A nanobody against a CARD domain-containing protein from Characoidei

The target is a CARD domain-containing protein from Characoidei, and the binder is a nanobody of 118 residues; both chains are numbered sequentially as shown, not by an antibody scheme.

Target sequence: LSADELSKVRLELIARVSEAVLKDVIDGLRSSNPPVLTGREANQILQANQVQEDRVGQLVDMVYNKGDVASVLMISILEQKDKHLTEKLDPEVKMNFKLQNNIFPC

Starting nanobody, the first reference: QVQLVESGGGLVRPGGSLRLSCAASGSGITLLDMGWYRQAPGKQRELVARISRSGTTSYADSVKGRFTISRDNAKNAVYLQMNSLKPEDTAVYYCNAIIKQGTYGNYWGQGTQVTVSS

Predicted starting complex, target first:
Amino acid sequence: LSADELSKVRLELIARVSEAVLKDVIDGLRSSNPPVLTGREANQILQANQVQEDRVGQLVDMVYNKGDVASVLMISILEQKDKHLTEKLDPEVKMNFKLQNNIFPC
Amino acid sequence: QVQLVESGGGLVRPGGSLRLSCAASGSGITLLDMGWYRQAPGKQRELVARISRSGTTSYADSVKGRFTISRDNAKNAVYLQMNSLKPEDTAVYYCNAIIKQGTYGNYWGQGTQVTVSS
């Protein structure tokens, strides 16, 4: 369910996630309980891709394949690190992920 | 050390209502995203509802209009009001939470049985 919803926001995340936010999200996913990413997986994302958008795309795809709760964890970290980004995501897609109709209360 | 404890399950007639509660315990915790999942015998666990820290809610299509998720940040608790219950709602209901305690974590409760039967 949440993995399907993460794929729906993939394009918007690719377009909008900054380099600093990407690194923060990866760090959060590496250090989470249980870890969502290994150190090797984080290195693949950061080292094998030269273009920021490809790094974000690979992160999204990797987390998507890890399932629903991993996807919710990623989006929860993202909300903590960049509230403006999550404000701009498609509300219909976020609503299906239980994420953000009210994260943007104005 | 972080624990989630569900309560409020039970047996109810079709058309009836139940209210599930889930409370988190642990030192220095911040609850980020919380939700309810359910698993019926022979089926995979499925999402029922989630609520973000800011209060944004989402629901599975099968429960929209009948179930309402809410949270109380002061009590570190999430609730599921289940109205107009149907036999197909019969399942073990699990609380899930994304919790920050220095690092981020994903935690599950032990589950509470909901049975909707004549």

Every structure and every binding outcome described here is computed by structure-based prediction; none of it has been measured.

1. The first candidate carries two mutations, D33N in CDR1 and S58K in CDR2, and it comes out ahead of the starting design in the prediction. Binder residue 33 lies against target V72 both before and after, and residue 58 keeps its place against target M95, so neither contact is new. The binder does settle in a shifted pose, in which its N96 gains target V69 while its I98 gives up V72. One plausible reason for the gain is that N33 is neutral, whereas D33 set a negative charge beside apolar V72. The two mutations arrive together, so the credit cannot be divided. Both are carried forward in the new reference.

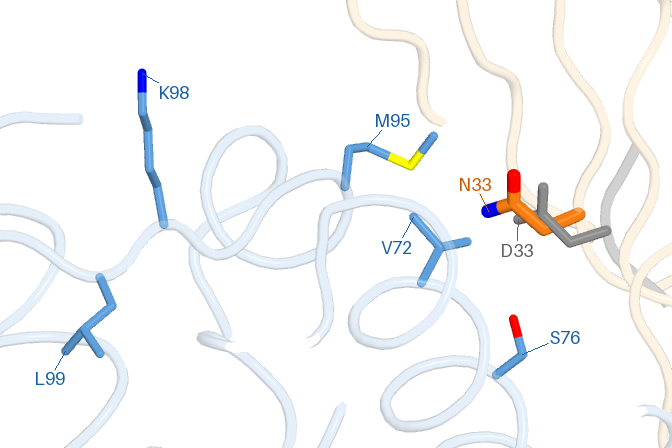
D33N in the binder's CDR1, with the old side chain in gray, the new one in orange, and target residues including V72, S76 and M95 in blue. Dashes in these pictures mark polar contacts in a single prediction; the discussion ignores those that don't recur across predictions.

2. The next candidate combines S52K in CDR2 with I98W in CDR3, and it is far inferior to the reference by the score. In the reference, I98 sits against target L73. The larger W98 reaches S32, V69 and L73 of the target, and its side chain hydrogen-bonds to the backbone of V69. K52, for its part, moves from a faint touch on M95 to a contact with E79. These are gains on paper, but the pose shifts, and binder residues N96 and W108 both lose V69. The bulk of tryptophan may be more than this spot accommodates, though S52K could share the blame. The reference stays as it was.

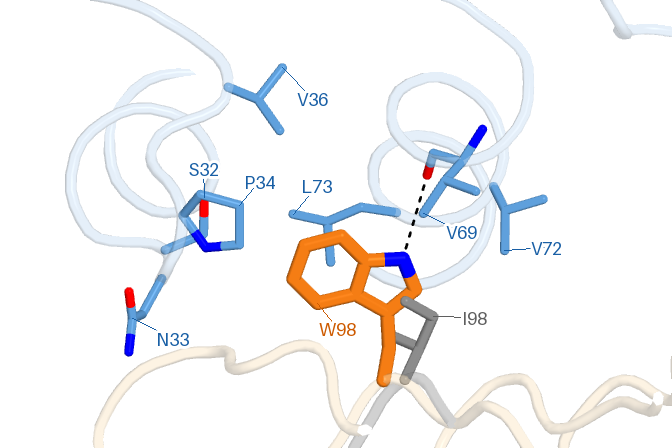
I98W in CDR3, drawn with target residues including S32, V69, V72 and L73.

3. Here N33D returns the CDR1 position to its original aspartate, joined by T57S in CDR2. The pair is predicted to weaken binding relative to the reference. D33 still rests against target V72, just as N33 does, while S57 loses the slight touch that T57 had on M95, and the pose moves. The contact list alone therefore says little about the decline. The likeliest reading is again one of charge, with aspartate less at ease than neutral asparagine beside a valine, but T57S came along and may contribute. N33 and T57 remain in the reference.

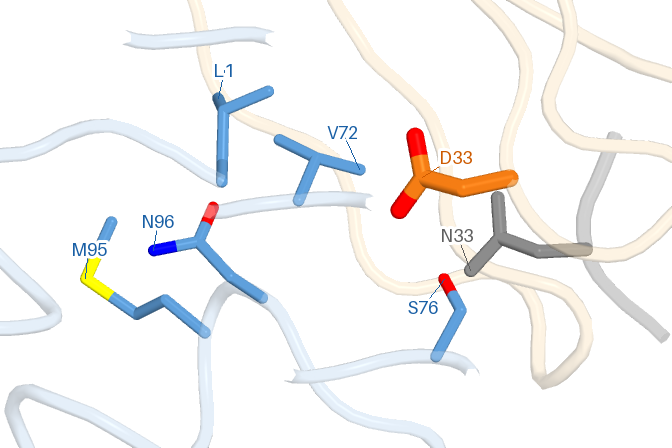
N33D in CDR1, shown with target residues including V72, S76 and M95.

4. Two isoleucines enter together, L32I in CDR1 and T103I in CDR3, and the candidate falls behind the reference in the prediction. L32 is firmly seated against target S76 and Q80; I32 only grazes the same two residues. I103 improves on T103, turning a light touch on target S31 into a fuller contact, and binder K58 gains N96 of the target. Against that, binder Y104 loses G28. Isoleucine is as greasy as leucine but differently branched, so shape may be what costs the contact at position 32. The test cannot separate the two changes, and neither is kept.

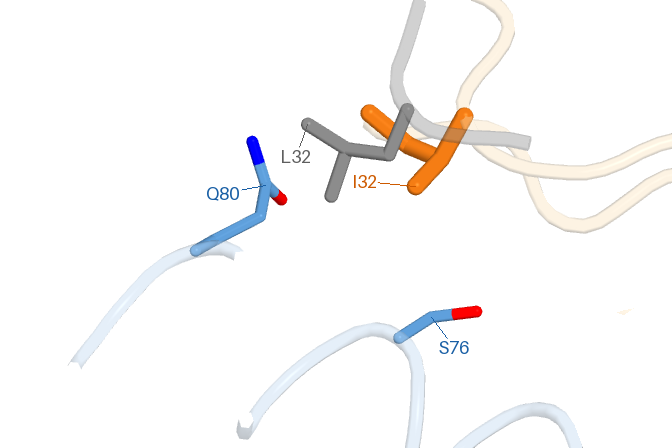
L32I in CDR1, facing target residues S76 and Q80.

5. Both mutations of this candidate, T103Q and Y104E, fall in neighbouring positions of CDR3, and by the score it is inferior to the reference. Q103 makes a fuller contact with target S31 than T103 does. At position 104, the backbone hydrogen bond to the backbone of target N33 survives, as does packing against I77, but the contact with G28 disappears. Glutamate swaps a broad aromatic ring for a smaller, charged group, which probably suits the neighbourhood of I77 less well. Since Q103 changed at the same time, that remains an inference. The reference goes on unchanged, with T103 and Y104.

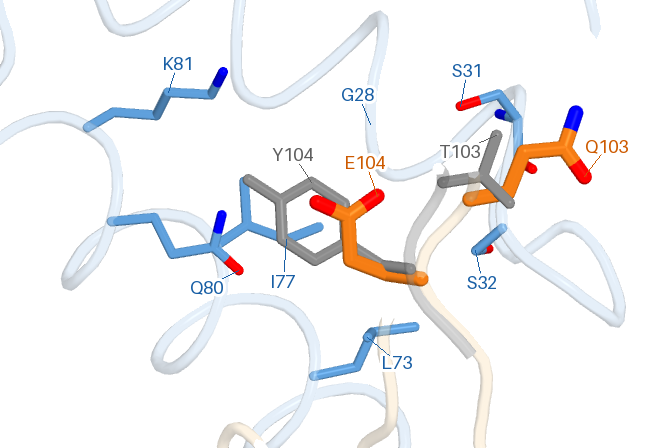
T103Q and Y104E in CDR3, with target residues including G28, S31, I77 and Q80.

6. This candidate pairs T103I with N106A, both in CDR3, and it is predicted to strengthen binding over the reference. I103 spreads its light touch from target S31 to S32 and N33. A106 loses the side-chain packing that N106 had on V69, yet keeps the hydrogen bond between its own backbone and that of N33. Elsewhere, binder I98 regains target V72, and Y104 gives up G28. A possible reason is that trimming a polar side chain beside V69 costs little when the backbone bond does not depend on it. Which mutation matters more is unresolved. Both join D33N and S58K in the new reference.

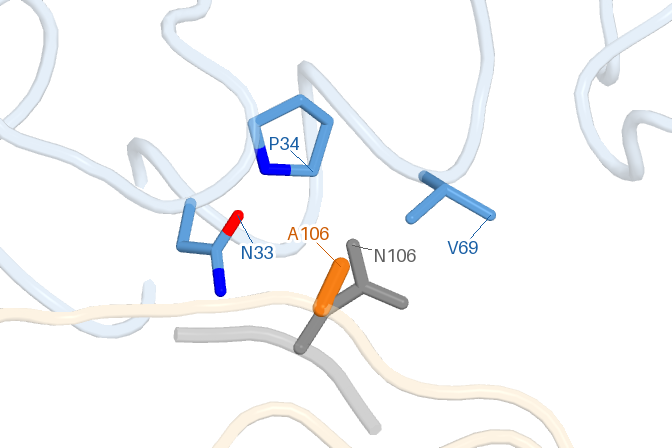
N106A in CDR3, beside target residues N33, P34 and V69.

7. L32P in CDR1 and I98T in CDR3 are tried together, and the candidate drops far behind the reference in the prediction. In the reference, L32 lies against target S76 and Q80, while I98 is surrounded by V72, L73 and S76. With both replaced, the model no longer places the nanobody on the target with any confidence, so there are no new contacts worth reading. Threonine is smaller and more polar than isoleucine, and so presumably a poorer match for V72 and L73. Proline at 32 may be just as much to blame. Neither mutation is adopted.

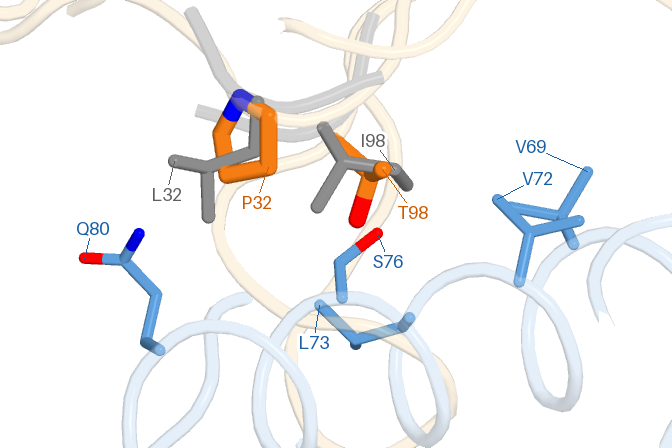
L32P and I98T laid onto the earlier design's pose, with target residues V69, V72, L73, S76 and Q80.

8. S52N in CDR2 and G105D in CDR3 make up this candidate, which is far inferior to the reference by the score. Counted by contacts, it looks like an improvement: N52 forms a hydrogen bond with target E79 where S52 had no steady partner, the D105 side chain bonds to the backbone of target N33, and binder T56 gains M95. The one listed loss is Y104's hold on Q80. Those contacts do not account for so large a fall, and the two mutations cannot be told apart. It is a useful reminder that added hydrogen bonds need not bring a better prediction. S52 and G105 are retained.

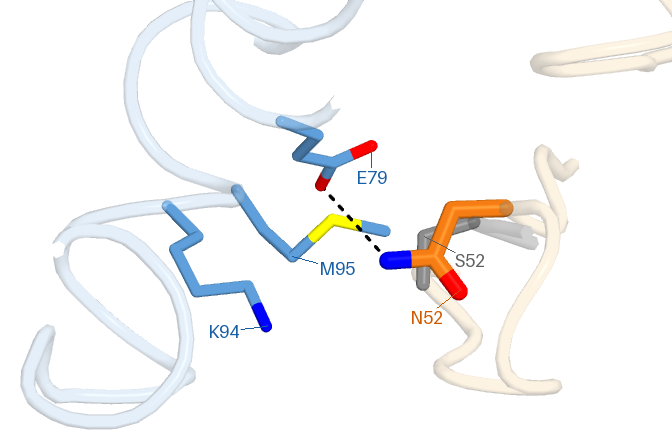
S52N in CDR2, near target residues E79, K94 and M95.

9. With L32V in CDR1 and S54R in CDR2, the candidate is predicted to weaken binding compared with the reference. V32 holds on to target S76 but loses Q80. S54 has only a slight touch on E79 and K94, and R54 exchanges it for an equally slight one on D90. The pose shifts, and binder Y104 picks up L73. Valine is shorter than leucine, which may explain why Q80 falls out of contact, although the arginine could also play a part. The reference keeps L32 and S54.

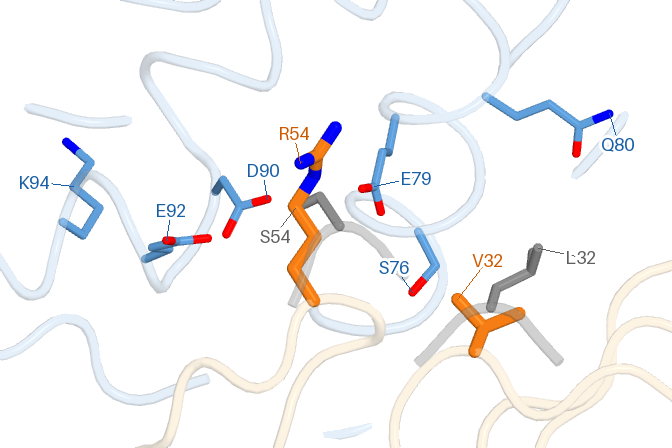
L32V in CDR1 and S54R in CDR2, with target residues including S76, E79, Q80 and D90.

10. G105S and Y107L, both in CDR3, leave the candidate roughly level with the reference in the prediction. S105 makes a firmer contact with target N33 than G105, which merely grazes N33 and L73. L107 loses the faint touch that Y107 had on N33. Away from the mutations, binder K58 forms a salt bridge with target E92. None of this moves the result noticeably, perhaps because both positions contribute little to begin with. With no clear advantage, the pair is not carried forward.

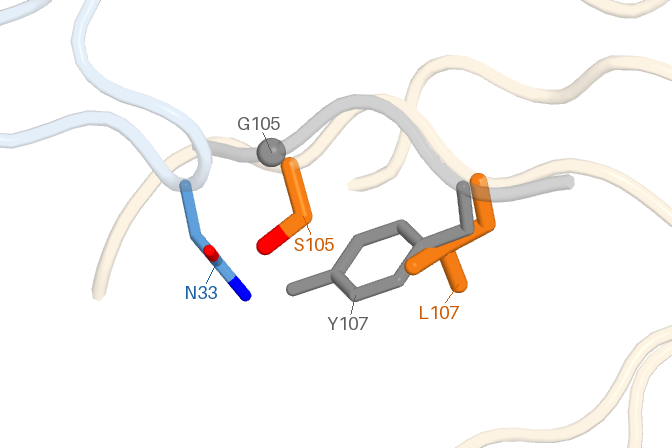
G105S and Y107L in CDR3, beside target residue N33.

11. Next come R53S in CDR2 and Y104F in CDR3, and the score puts this candidate about even with the reference. S53 has a slight touch on target E79 in place of R53's slight touch on Q80. F104 reproduces what Y104 does: it lies against I77 and Q80, and its backbone still bonds to that of N33. The two side chains differ only by a hydroxyl, so the aromatic ring seems to be the part that counts here. The pose shifts a little without visible consequence. The reference keeps R53 and Y104.

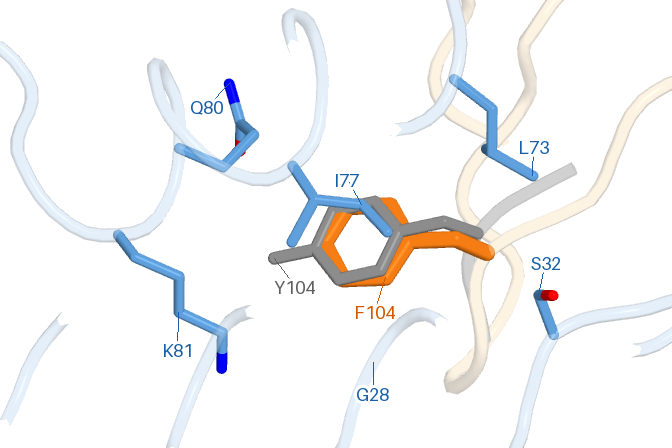
Y104F in CDR3, with target residues including G28, I77, Q80 and K81.

12. T56Q in CDR2 and I98N in CDR3 together give a candidate that is predicted to weaken binding severely against the reference. T56 normally rests on target P91, and I98 on V72, L73 and S76. After the change the model finds no placement it trusts, and both sets of contacts vanish. Asparagine is polar where isoleucine is greasy, a probable mismatch with V72 and L73, but T56Q is not excluded as a cause. The reference is untouched.

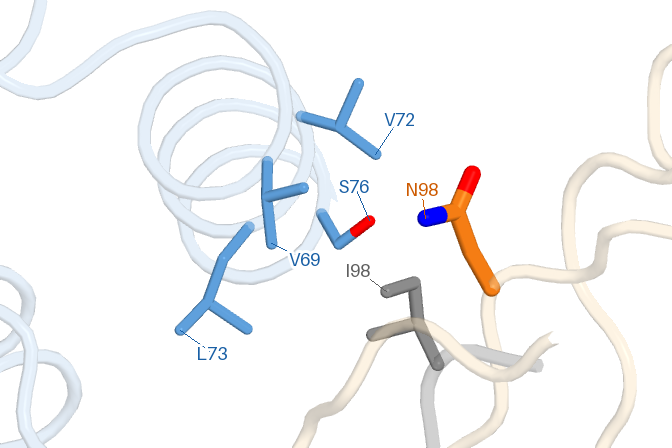
I98N in CDR3, drawn against target residues V69, V72, L73 and S76.

13. Two serines replace CDR2 residues in this candidate, R53S and T56S, and it scores on a par with the reference. S53 again trades a faint touch on target Q80 for one on E79. S56 moves from P91 to the nearby M95. Serine and threonine are both small and carry a hydroxyl, which may be why the exchange at 56 passes quietly. The reference still has R53 and T56.

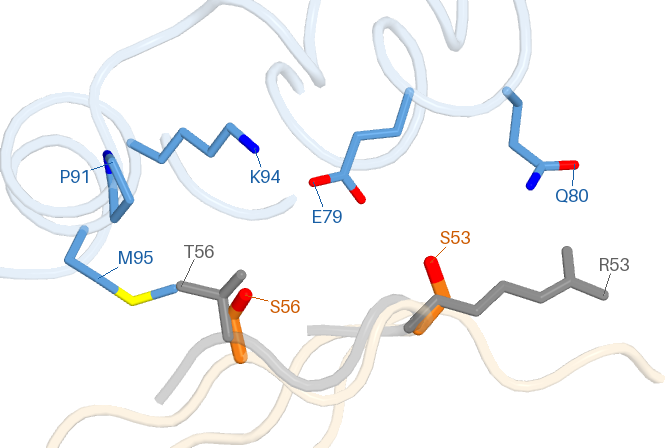
R53S and T56S in CDR2, with target residues including E79, Q80, P91 and M95.

14. I51V and S54G, again in CDR2, produce a candidate with no appreciable difference from the reference in the prediction. Neither I51 nor V51 has a steady contact with the target. G54 gives up the slight touch of S54 on E79 and K94. Little was at stake at either position, which fits the flat result. Neither mutation is taken up.

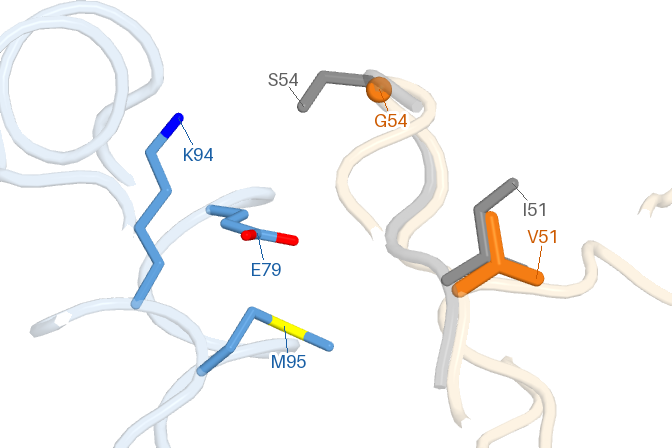
I51V and S54G in CDR2, near target residues E79, K94 and M95.

15. R53P and K58G, both in CDR2, also leave the candidate close to level with the reference by the score. P53 brushes target E79 rather than Q80. The change at 58 is more drastic: K58 lies along M95 and hydrogen-bonds to N96, and G58 keeps only a trace of the M95 contact. That such a loss goes almost unpunished suggests that the lysine's contacts add little to the predicted binding. K58 nonetheless stays in the reference.

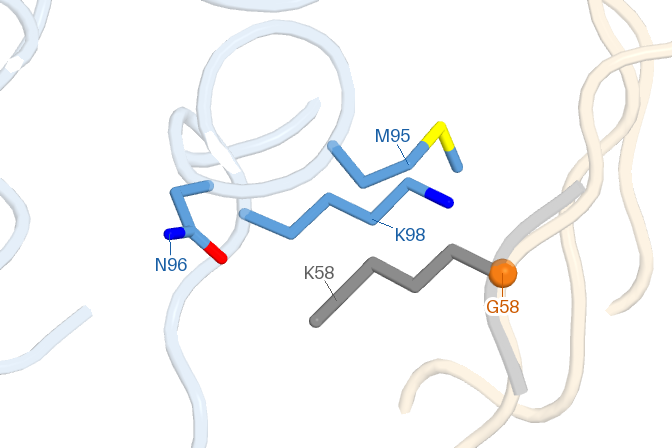
K58G in CDR2, with target residues M95, N96 and K98.

16. S54A in CDR2 and G105N in CDR3 yield a candidate that neither gains nor loses noticeably against the reference in the prediction. A54 drops the slight touch on target E79 and K94, while N105 forms a hydrogen bond with N33. Three more binder contacts appear: T56 with M95, I103 with S31 and Y104 with G28. The contacts do not show why these additions bring no benefit. The reference is retained.

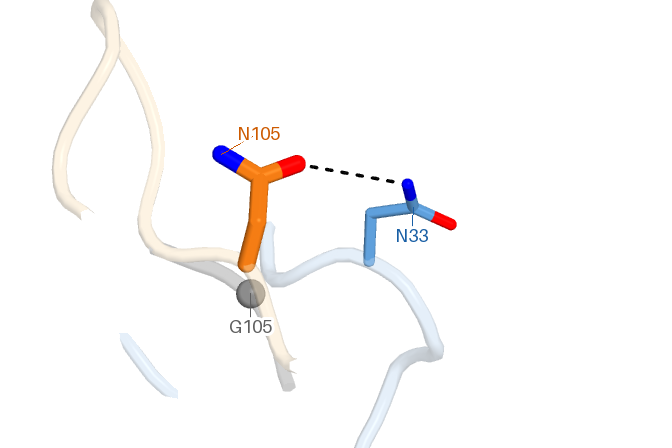
G105N in CDR3, beside target residue N33.

17. R53V in CDR2 and I98D in CDR3 are combined here, and the candidate is far inferior to the reference by the score. V53 makes a fuller contact with target E79. D98 stays near L73 and S76 and even hydrogen-bonds to S76, but it loses V72. The pose shifts: binder I103 gains S31, and Y104 gains G28 and a bond to Q80, while Y37 loses its hydrogen bond to D68 and W108 its contact with V69. A charged group among apolar side chains is the likely trouble, with R53V a less certain partner. The mutations are not kept.

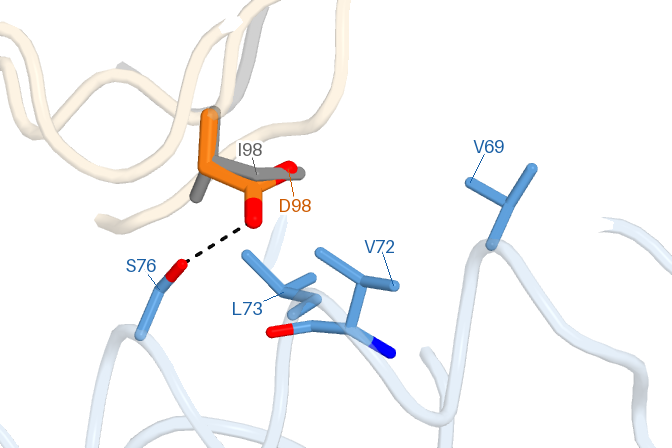
I98D in CDR3, with target residues V69, V72, L73 and S76.

The overall best is the reference set by the sixth candidate. It differs from the starting design by D33N, S58K, T103I and N106A, and it is predicted to bind far better than that design, with moderate confidence in the modelled interface.

Final sequence: QVQLVESGGGLVRPGGSLRLSCAASGSGITLLNMGWYRQAPGKQRELVARISRSGTTKYADSVKGRFTISRDNAKNAVYLQMNSLKPEDTAVYYCNAIIKQGIYGAYWGQGTQVTVSS

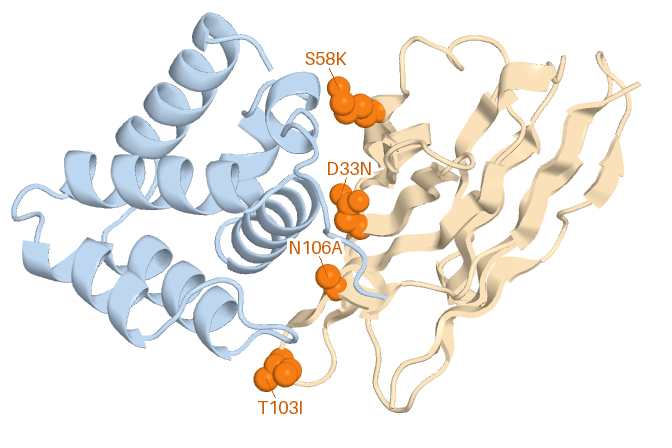
The whole final complex, target in pale blue and binder in pale orange, with the side chains changed from the start as orange spheres.

What this target wants, as far as the predictions go, is a greasy, well-fitted core with neutral surroundings. The centre is binder I98, set against target V72, L73 and S76. Tryptophan, threonine, asparagine and aspartate there all accompany a large predicted loss, each alongside a second mutation, so the predictions favor keeping isoleucine. Beside it, L32 covers target S76 and Q80; isoleucine, valine and proline all come with a decline, again never alone. At 33, asparagine is favored over aspartate next to V72.

Position 104 asks for an aromatic ring against I77 and Q80: phenylalanine does about as well as tyrosine, whereas glutamate appears in a weaker candidate. At 106, alanine is accepted in the best design, where the backbone bond to target N33 persists. I103 belongs to that design too, but also to a weaker one, so its own value is open. Y37, R50 and W108 also touch the target and were never varied.

The rim is more forgiving. Small changes at 53, 54 and 56 leave the prediction about level, as does losing the lysine at 58. At 105, serine and asparagine are tolerated, while aspartate comes with a large loss shared with S52N. The predictions favor avoiding polar or charged groups at 98, a negative charge at 33, and the assumption that one more hydrogen bond means a better binder.